# Substitutions in a minibinder for a STAS domain-containing protein

The target is a STAS domain-containing protein from Desulfosarcina.

Target sequence: MAVNFKIYRLRSQSKNSVRLALDGDFDGTSAHELINALAACEQGVDQVVIDTSGLKAIHPFGQAVLQRNLSDLRLRCPKLVFFGDHGRRLSRPWLQ

Starting binder sequence: MLSLEEYLKKIKKLIKEFKKDPKAFKKVIESLIKIVKKVYKMSRKPQFSEGADFLEAFLKRNGDKPKSESEIKMFLLVLEVMEDYVEELIKQ

Modelled complex:
Amino acid sequence: MAVNFKIYRLRSQSKNSVRLALDGDFDGTSAHELINALAACEQGVDQVVIDTSGLKAIHPFGQAVLQRNLSDLRLRCPKLVFFGDHGRRLSRPWLQ
Amino acid sequence: MLSLEEYLKKIKKLIKEFKKDPKAFKKVIESLIKIVKKVYKMSRKPQFSEGADFLEAFLKRNGDKPKSESEIKMFLLVLEVMEDYVEELIKQ
């Protein structure tokens, strides 16, 4: 359990855009929280930016949980953008 | 001790059982935890230890049944992740 993990929800200056800034260690609980936060953003949101720059470590299980759900998330969220050093790693489709 | 293929078959059965009847949650998650711990001992891959820890905490938070549709969906996702992990081990 990553007790030092937080998601900061920030209103972007762009219309209908939300930024989720991830801070701390990313494990399975972190992935669960992020998936729930993304589900809460579905209505009226054109773009979601996931800012990974505050992540300290990524645990394999947390990465797998997020990646497994990404295809479903991208179908529901019209534009899901990853920013930061860990963005490419987390945004890859599961098993590809 | 079972083979990885036998554990995979057990996970596939758990997925079918849970999809058919989410009320079977406690039985399914307890069985999955036992399987994942045994596969961890066979493989020493950290994702299985991390998965077992997540599942134990998940069971503790939810108790006898998932507290919401969101928890049901999360558990199914984790079941499928464990299935995928075991399939990857067999390919190696």

All structures and effects described here are computed predictions, with nothing measured in a laboratory.

## Binder helix 3 and target F61

The starting binder is the first reference. Here E50F is examined, replacing a binder glutamate that lies against target F61 and hydrogen-bonds to its backbone. Predicted binding is greatly diminished. The mutant has no reliable placement on the target, plausibly because a phenyl ring cannot supply that hydrogen bond.

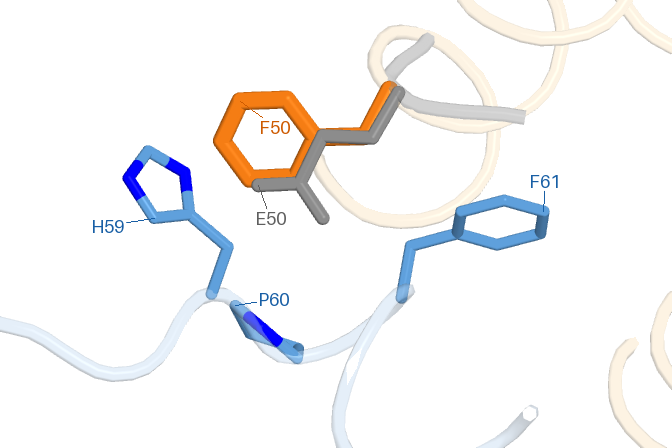
E50F is shown with the old side chain in gray, the new one in orange and target H59, P60 and F61 in blue. Here and below, any dashes link polar atoms that lie close in one sampled model; a bond that most other predictions lack is treated as absent in the text.

Binder G51 only grazes target F61. The G51M substitution severely compromises predicted affinity. No dependable bound structure emerges, but since glycine has no side chain, methionine probably demands room that is unavailable.

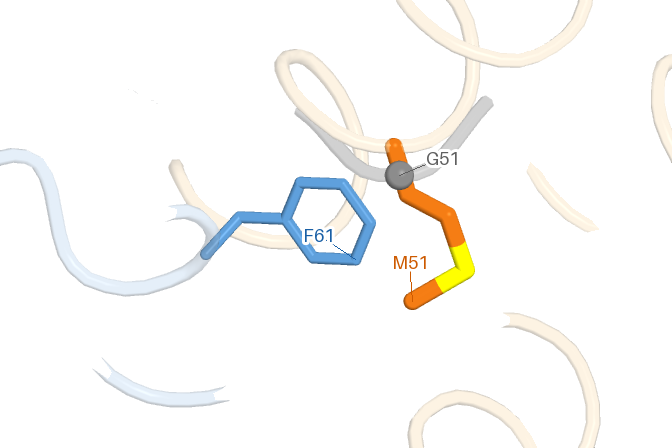
G51M is shown beside target F61.

Binder F54 rests against target G28, T29 and F61. In the F54V mutant, modelled recognition of the target is far poorer than in the reference. Its binding arrangement is uncertain; valine is likely too short to span the surface the ring covers.

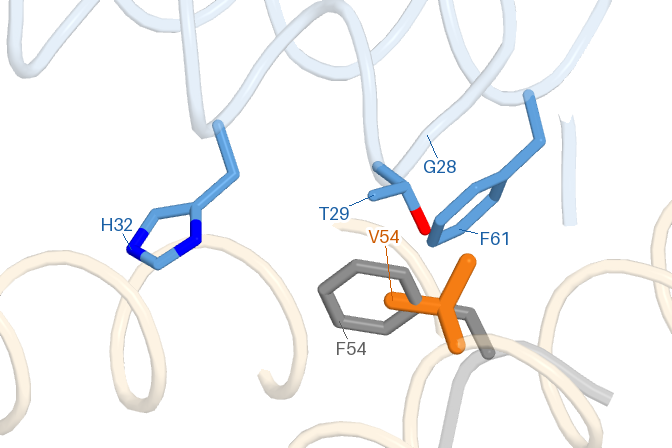
F54V is shown with target G28, T29, H32 and F61.

## Around target P60

Y85, on binder helix 4, touches target A64 and W94 and hydrogen-bonds to the backbone of target P60. When Y85L is assessed, the mutant is predicted to bind more strongly than the reference, and takes its place. Leucine keeps the A64 and W94 contacts without the hydrogen bond. Binder Q47 now meets target P60 and F61, and binder V81 reaches target V65, although binder F54 and S70 lose target T29 and N36, respectively. A smaller hydrophobic residue may let the helices settle more comfortably.

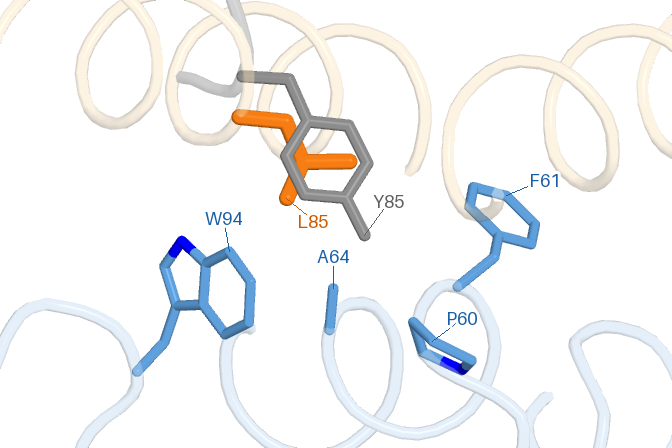
Y85L is shown with target P60, F61, A64 and W94.

In this reference, binder E50 contacts target H59 and F61 and still bonds to the F61 backbone. It seems that E50Q is of little consequence for predicted binding, so glutamate stays. Glutamine makes the same contacts, suggesting that shape and hydrogen bonding matter more here than charge.

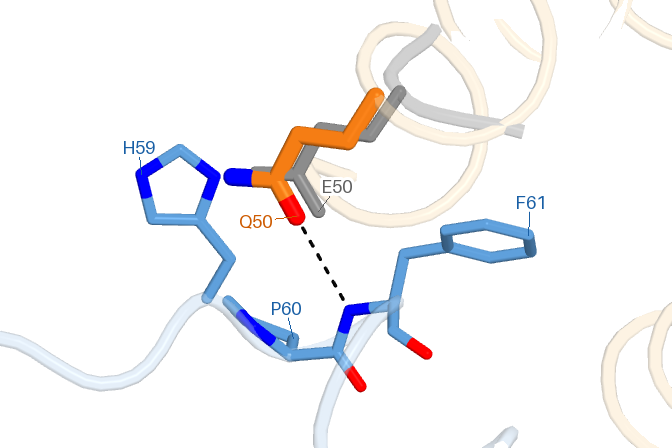
E50Q is shown with target H59, P60 and F61.

Next E50V is examined, at the same binder glutamate beside target H59 and F61. Computed binding is sharply diminished, and the mutant cannot be placed with confidence. Valine, like phenylalanine, lacks the polar tip shared by glutamate and glutamine, which again points to the backbone hydrogen bond.

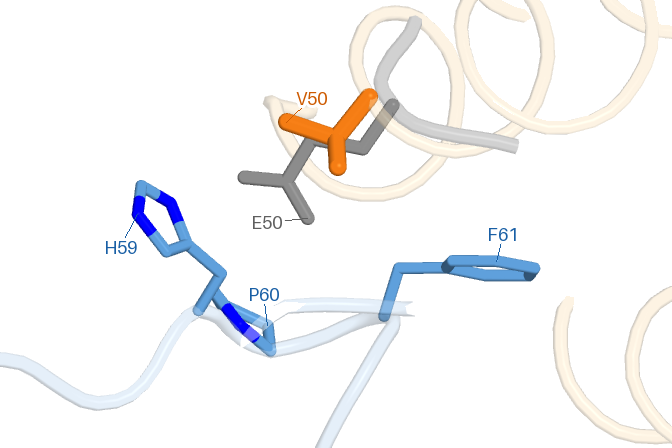
E50V is shown with target H59, P60 and F61.

Q47, on binder helix 3, leans on target P60 and F61. The Q47E substitution boosts predicted affinity and joins Y85L in the reference. Glutamate touches the same residues, while binder D84 and L85 lose packing against target R68 and A64, respectively. These contacts do not explain the gain, though longer-range electrostatics might contribute.

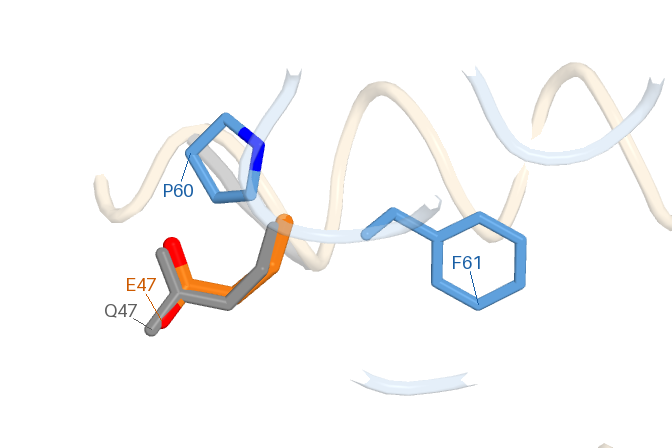
Q47E is shown with target P60 and F61.

## Binder helix 2 and the region around target H32

K27, on binder helix 2, has no consistent contact with the target. In the K27R mutant, predicted recognition is about equal to that of the reference, which keeps lysine. Arginine makes no lasting contact either, so a swap that preserves charge presumably has little to alter.

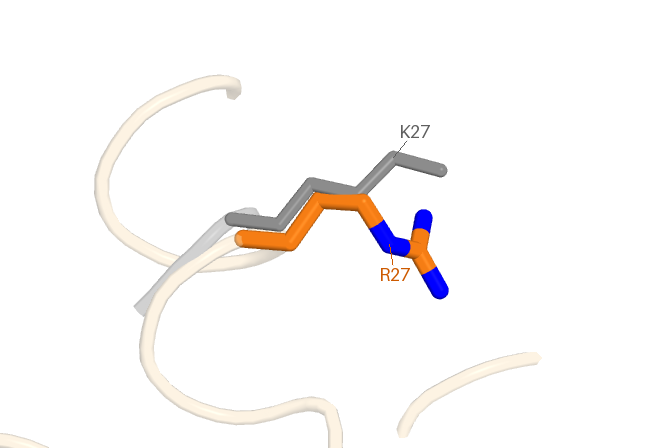
K27R is shown, with no target residue near enough to draw.

M74, on binder helix 4, sits against target H32. When M74F is assessed, the mutant is expected to bind about as strongly as the reference, and is not carried forward. Phenylalanine retains H32 and also reaches target V65, so the site appears to accommodate a ring without rewarding it.

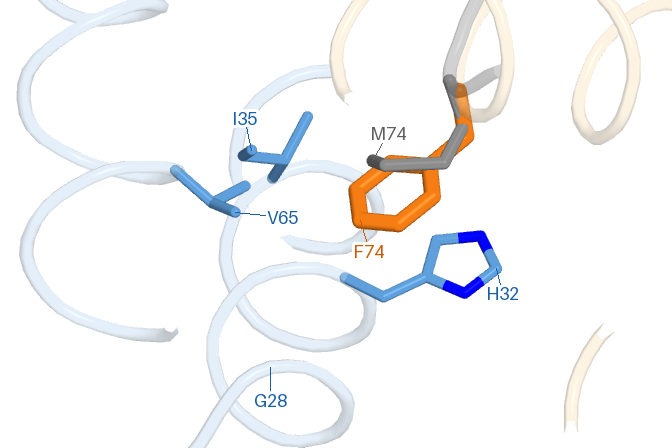
M74F is shown with target G28, H32, I35 and V65.

Binder E71 hydrogen-bonds to target H32. It seems that E71R, placed in the reference, is unfavorable to predicted binding. Arginine forms no persistent target contact. A carboxylate can accept a hydrogen bond from histidine, whereas a positively charged donor is probably a poorer neighbor for it.

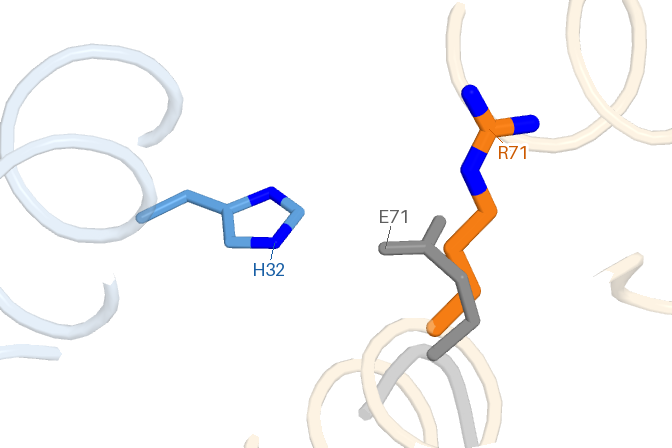
E71R is shown beside target H32.

Here S68G is examined, at a binder loop residue with no regular target contact. Predicted binding is enhanced, and the mutant becomes the reference. Glycine does not engage the target either, but binder S70 takes over from E71 in bonding to target H32. Binder M74 also gains target V65, and binder P46 gains target P60. Glycine's backbone freedom may let the start of helix 4 seat better.

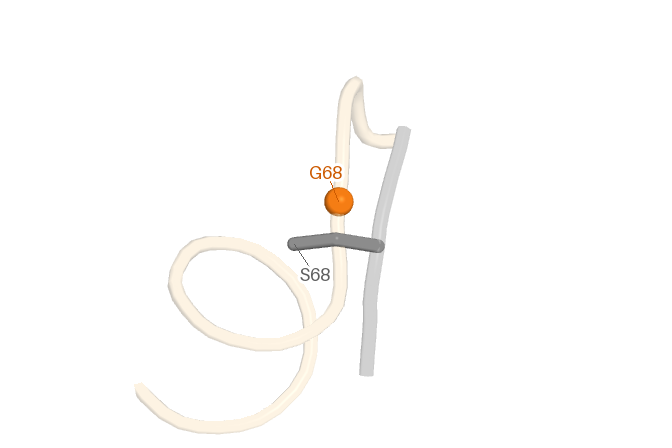
S68G is shown, with no target residue close enough to include.

Binder S70 now hydrogen-bonds to target H32 and N36. The S70A substitution badly compromises modelled affinity. Alanine merely brushes N36, and binder M74, V81 and D84 lose target V65, W94 and L95, respectively. Removing the hydroxyl seems to release an anchor that positions the whole helix.

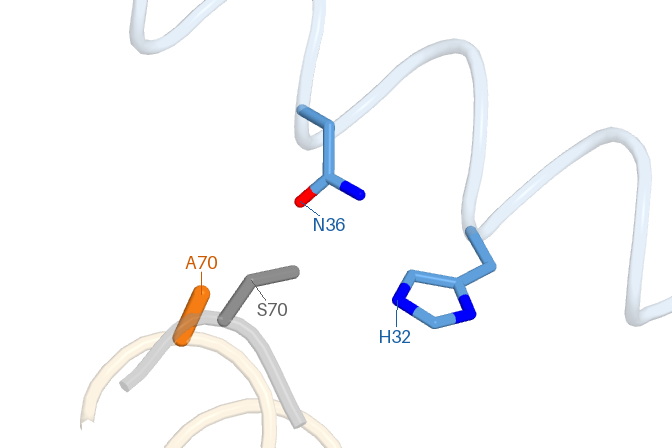
S70A is shown with target H32 and N36.

S70T replaces the same binder serine, the partner of target H32 and N36. In this mutant, predicted recognition is far poorer than in the reference. Despite its hydroxyl, threonine makes neither hydrogen bond and only skims N36. Its extra methyl may force an unsuitable orientation, so having a hydroxyl is apparently not enough.

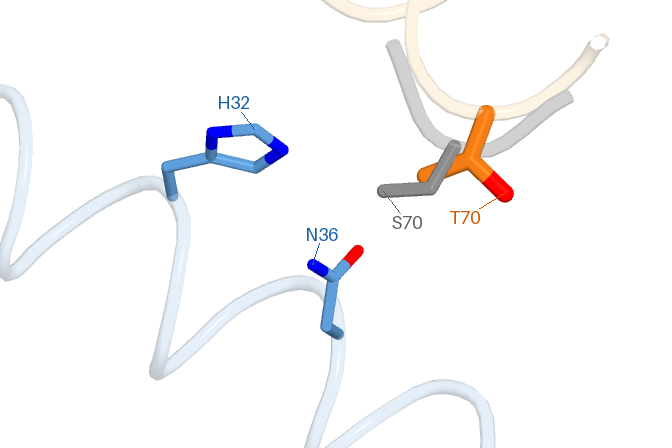
S70T is shown with target H32 and N36.

Binder M74 touches both target H32 and V65 in the current reference. When M74L is assessed, the mutant is predicted to bind much less strongly. Leucine keeps H32 but misses V65, and binder S70 loses its bonds to target H32 and N36. Methionine and the earlier phenylalanine both extend farther than leucine, suggesting that reach matters as well as hydrophobicity.

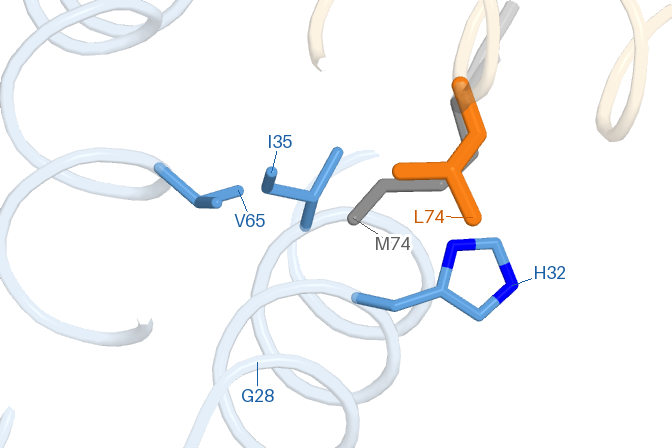
M74L is shown with target G28, H32, I35 and V65.

## Target R68, F61 and W94

E80, on binder helix 4, forms a salt bridge with target R68. It seems that E80L is largely inconsequential for computed binding, and the reference stands. Leucine lies against R68 instead, so contact with the arginine's hydrocarbon stem may offset the lost charge pair.

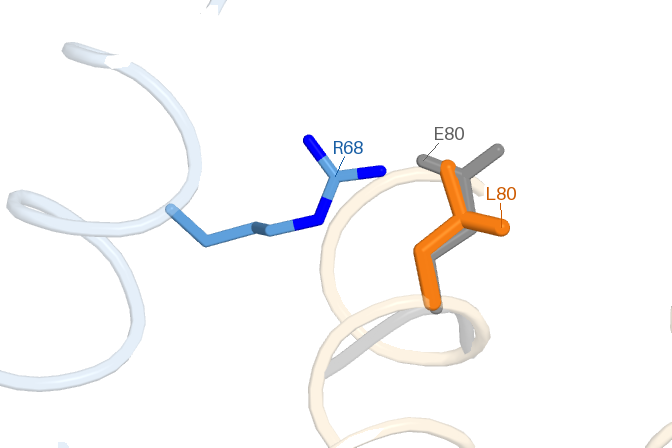
E80L is shown beside target R68.

Here G51W is examined, at the binder glycine that lightly touches target F61. Predicted binding is drastically diminished, with no trustworthy bound arrangement. As with methionine, the likely cause is bulk where binder helix 3 must approach the target closely.

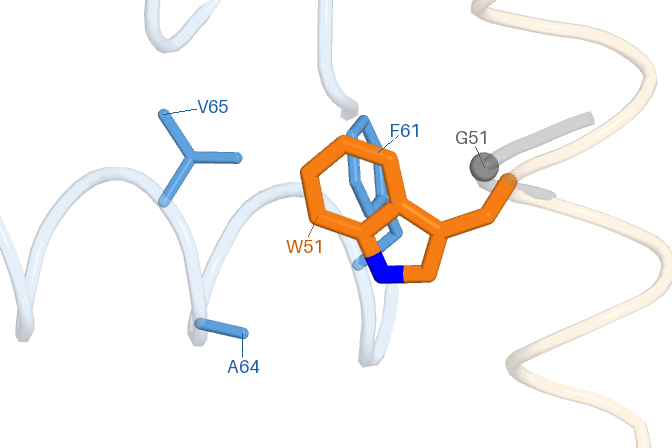
G51W is laid onto the reference's pose, with target F61, A64 and V65.

Binder F54 spans target G28, T29 and F61 in the reference. The F54M substitution heavily compromises expected affinity. Methionine holds G28 and F61 but loses T29, while binder V81 and D84 lose target W94 and L95, respectively. Together with the valine result, this suggests that the patch needs a broad, rigid ring.

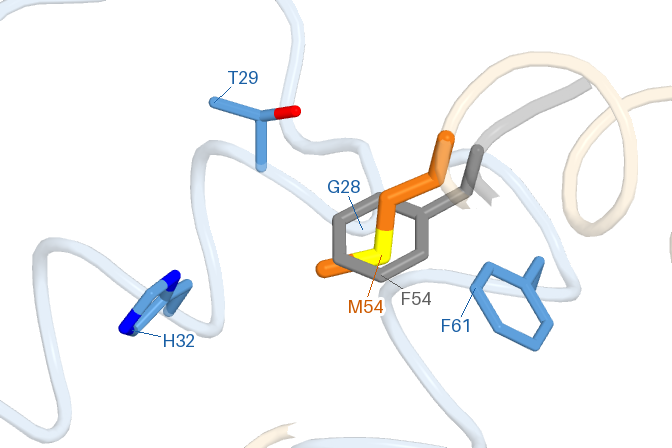
F54M is shown with target G28, T29, H32 and F61.

Binder L85 nestles against target W94. In the L85S mutant, predicted recognition is poorer than in the reference. Serine scarcely reaches W94, binder V81 loses that residue, and binder P46 and E47 part from target P60. With leucine ahead of both tyrosine and serine, a medium-sized nonpolar side chain appears to fit best.

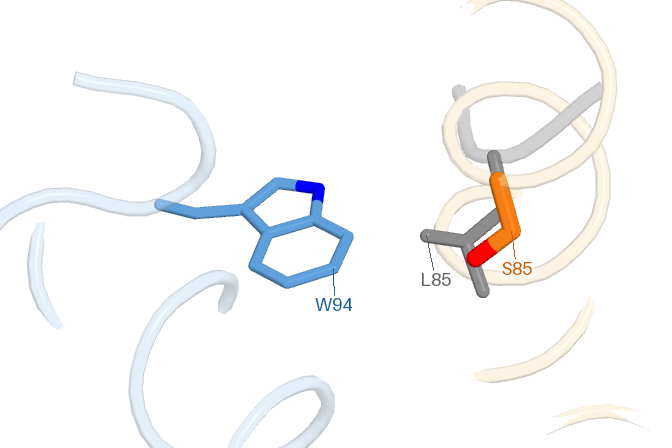
L85S is shown beside target W94.

## The interface as a whole

The best design of the series carries Q47E, S68G and Y85L. It is predicted to bind far better than the starting binder, with a confidently modelled interface.

Final binder sequence: MLSLEEYLKKIKKLIKEFKKDPKAFKKVIESLIKIVKKVYKMSRKPEFSEGADFLEAFLKRNGDKPKGESEIKMFLLVLEVMEDLVEELIKQ

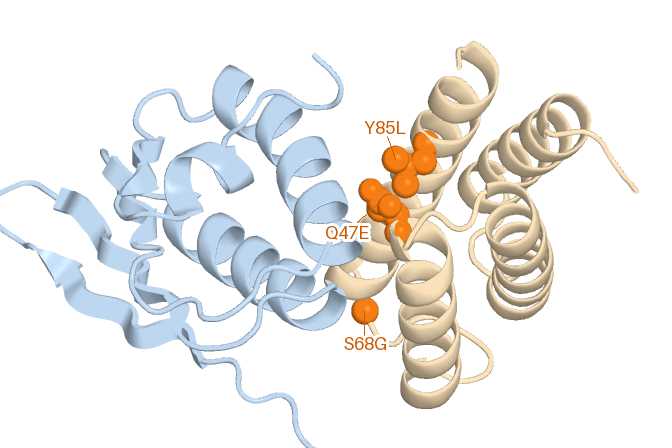
The final complex is shown with the target in pale blue, the binder in pale orange and the side chains that differ from the start as orange spheres.

Around target F61, the predictions favor glutamate or glutamine at binder position 50 to bond with the backbone, glycine at 51 to leave room, and phenylalanine at 54 to cover target G28 and T29 as well. Nearby, glutamate is preferred to glutamine at binder position 47.

Near target H32, N36 and V65, they favor serine at binder position 70, a long hydrophobic residue such as methionine or phenylalanine at 74, and glycine at 68 in the preceding loop. Against target W94, they favor leucine at binder position 85. Binder L77, V78, V81 and M82 supply further nonpolar contact, and binder D84 bonds to target R68 and W94, though none of these is varied here. Binder positions 27 and 80 tolerate the substitutions tried.

In the binder, the predictions argue against nonpolar residues at 50, bulk at 51, loss of the ring at 54, even conservative changes at 70, arginine at 71, leucine at 74 and a small polar residue at 85.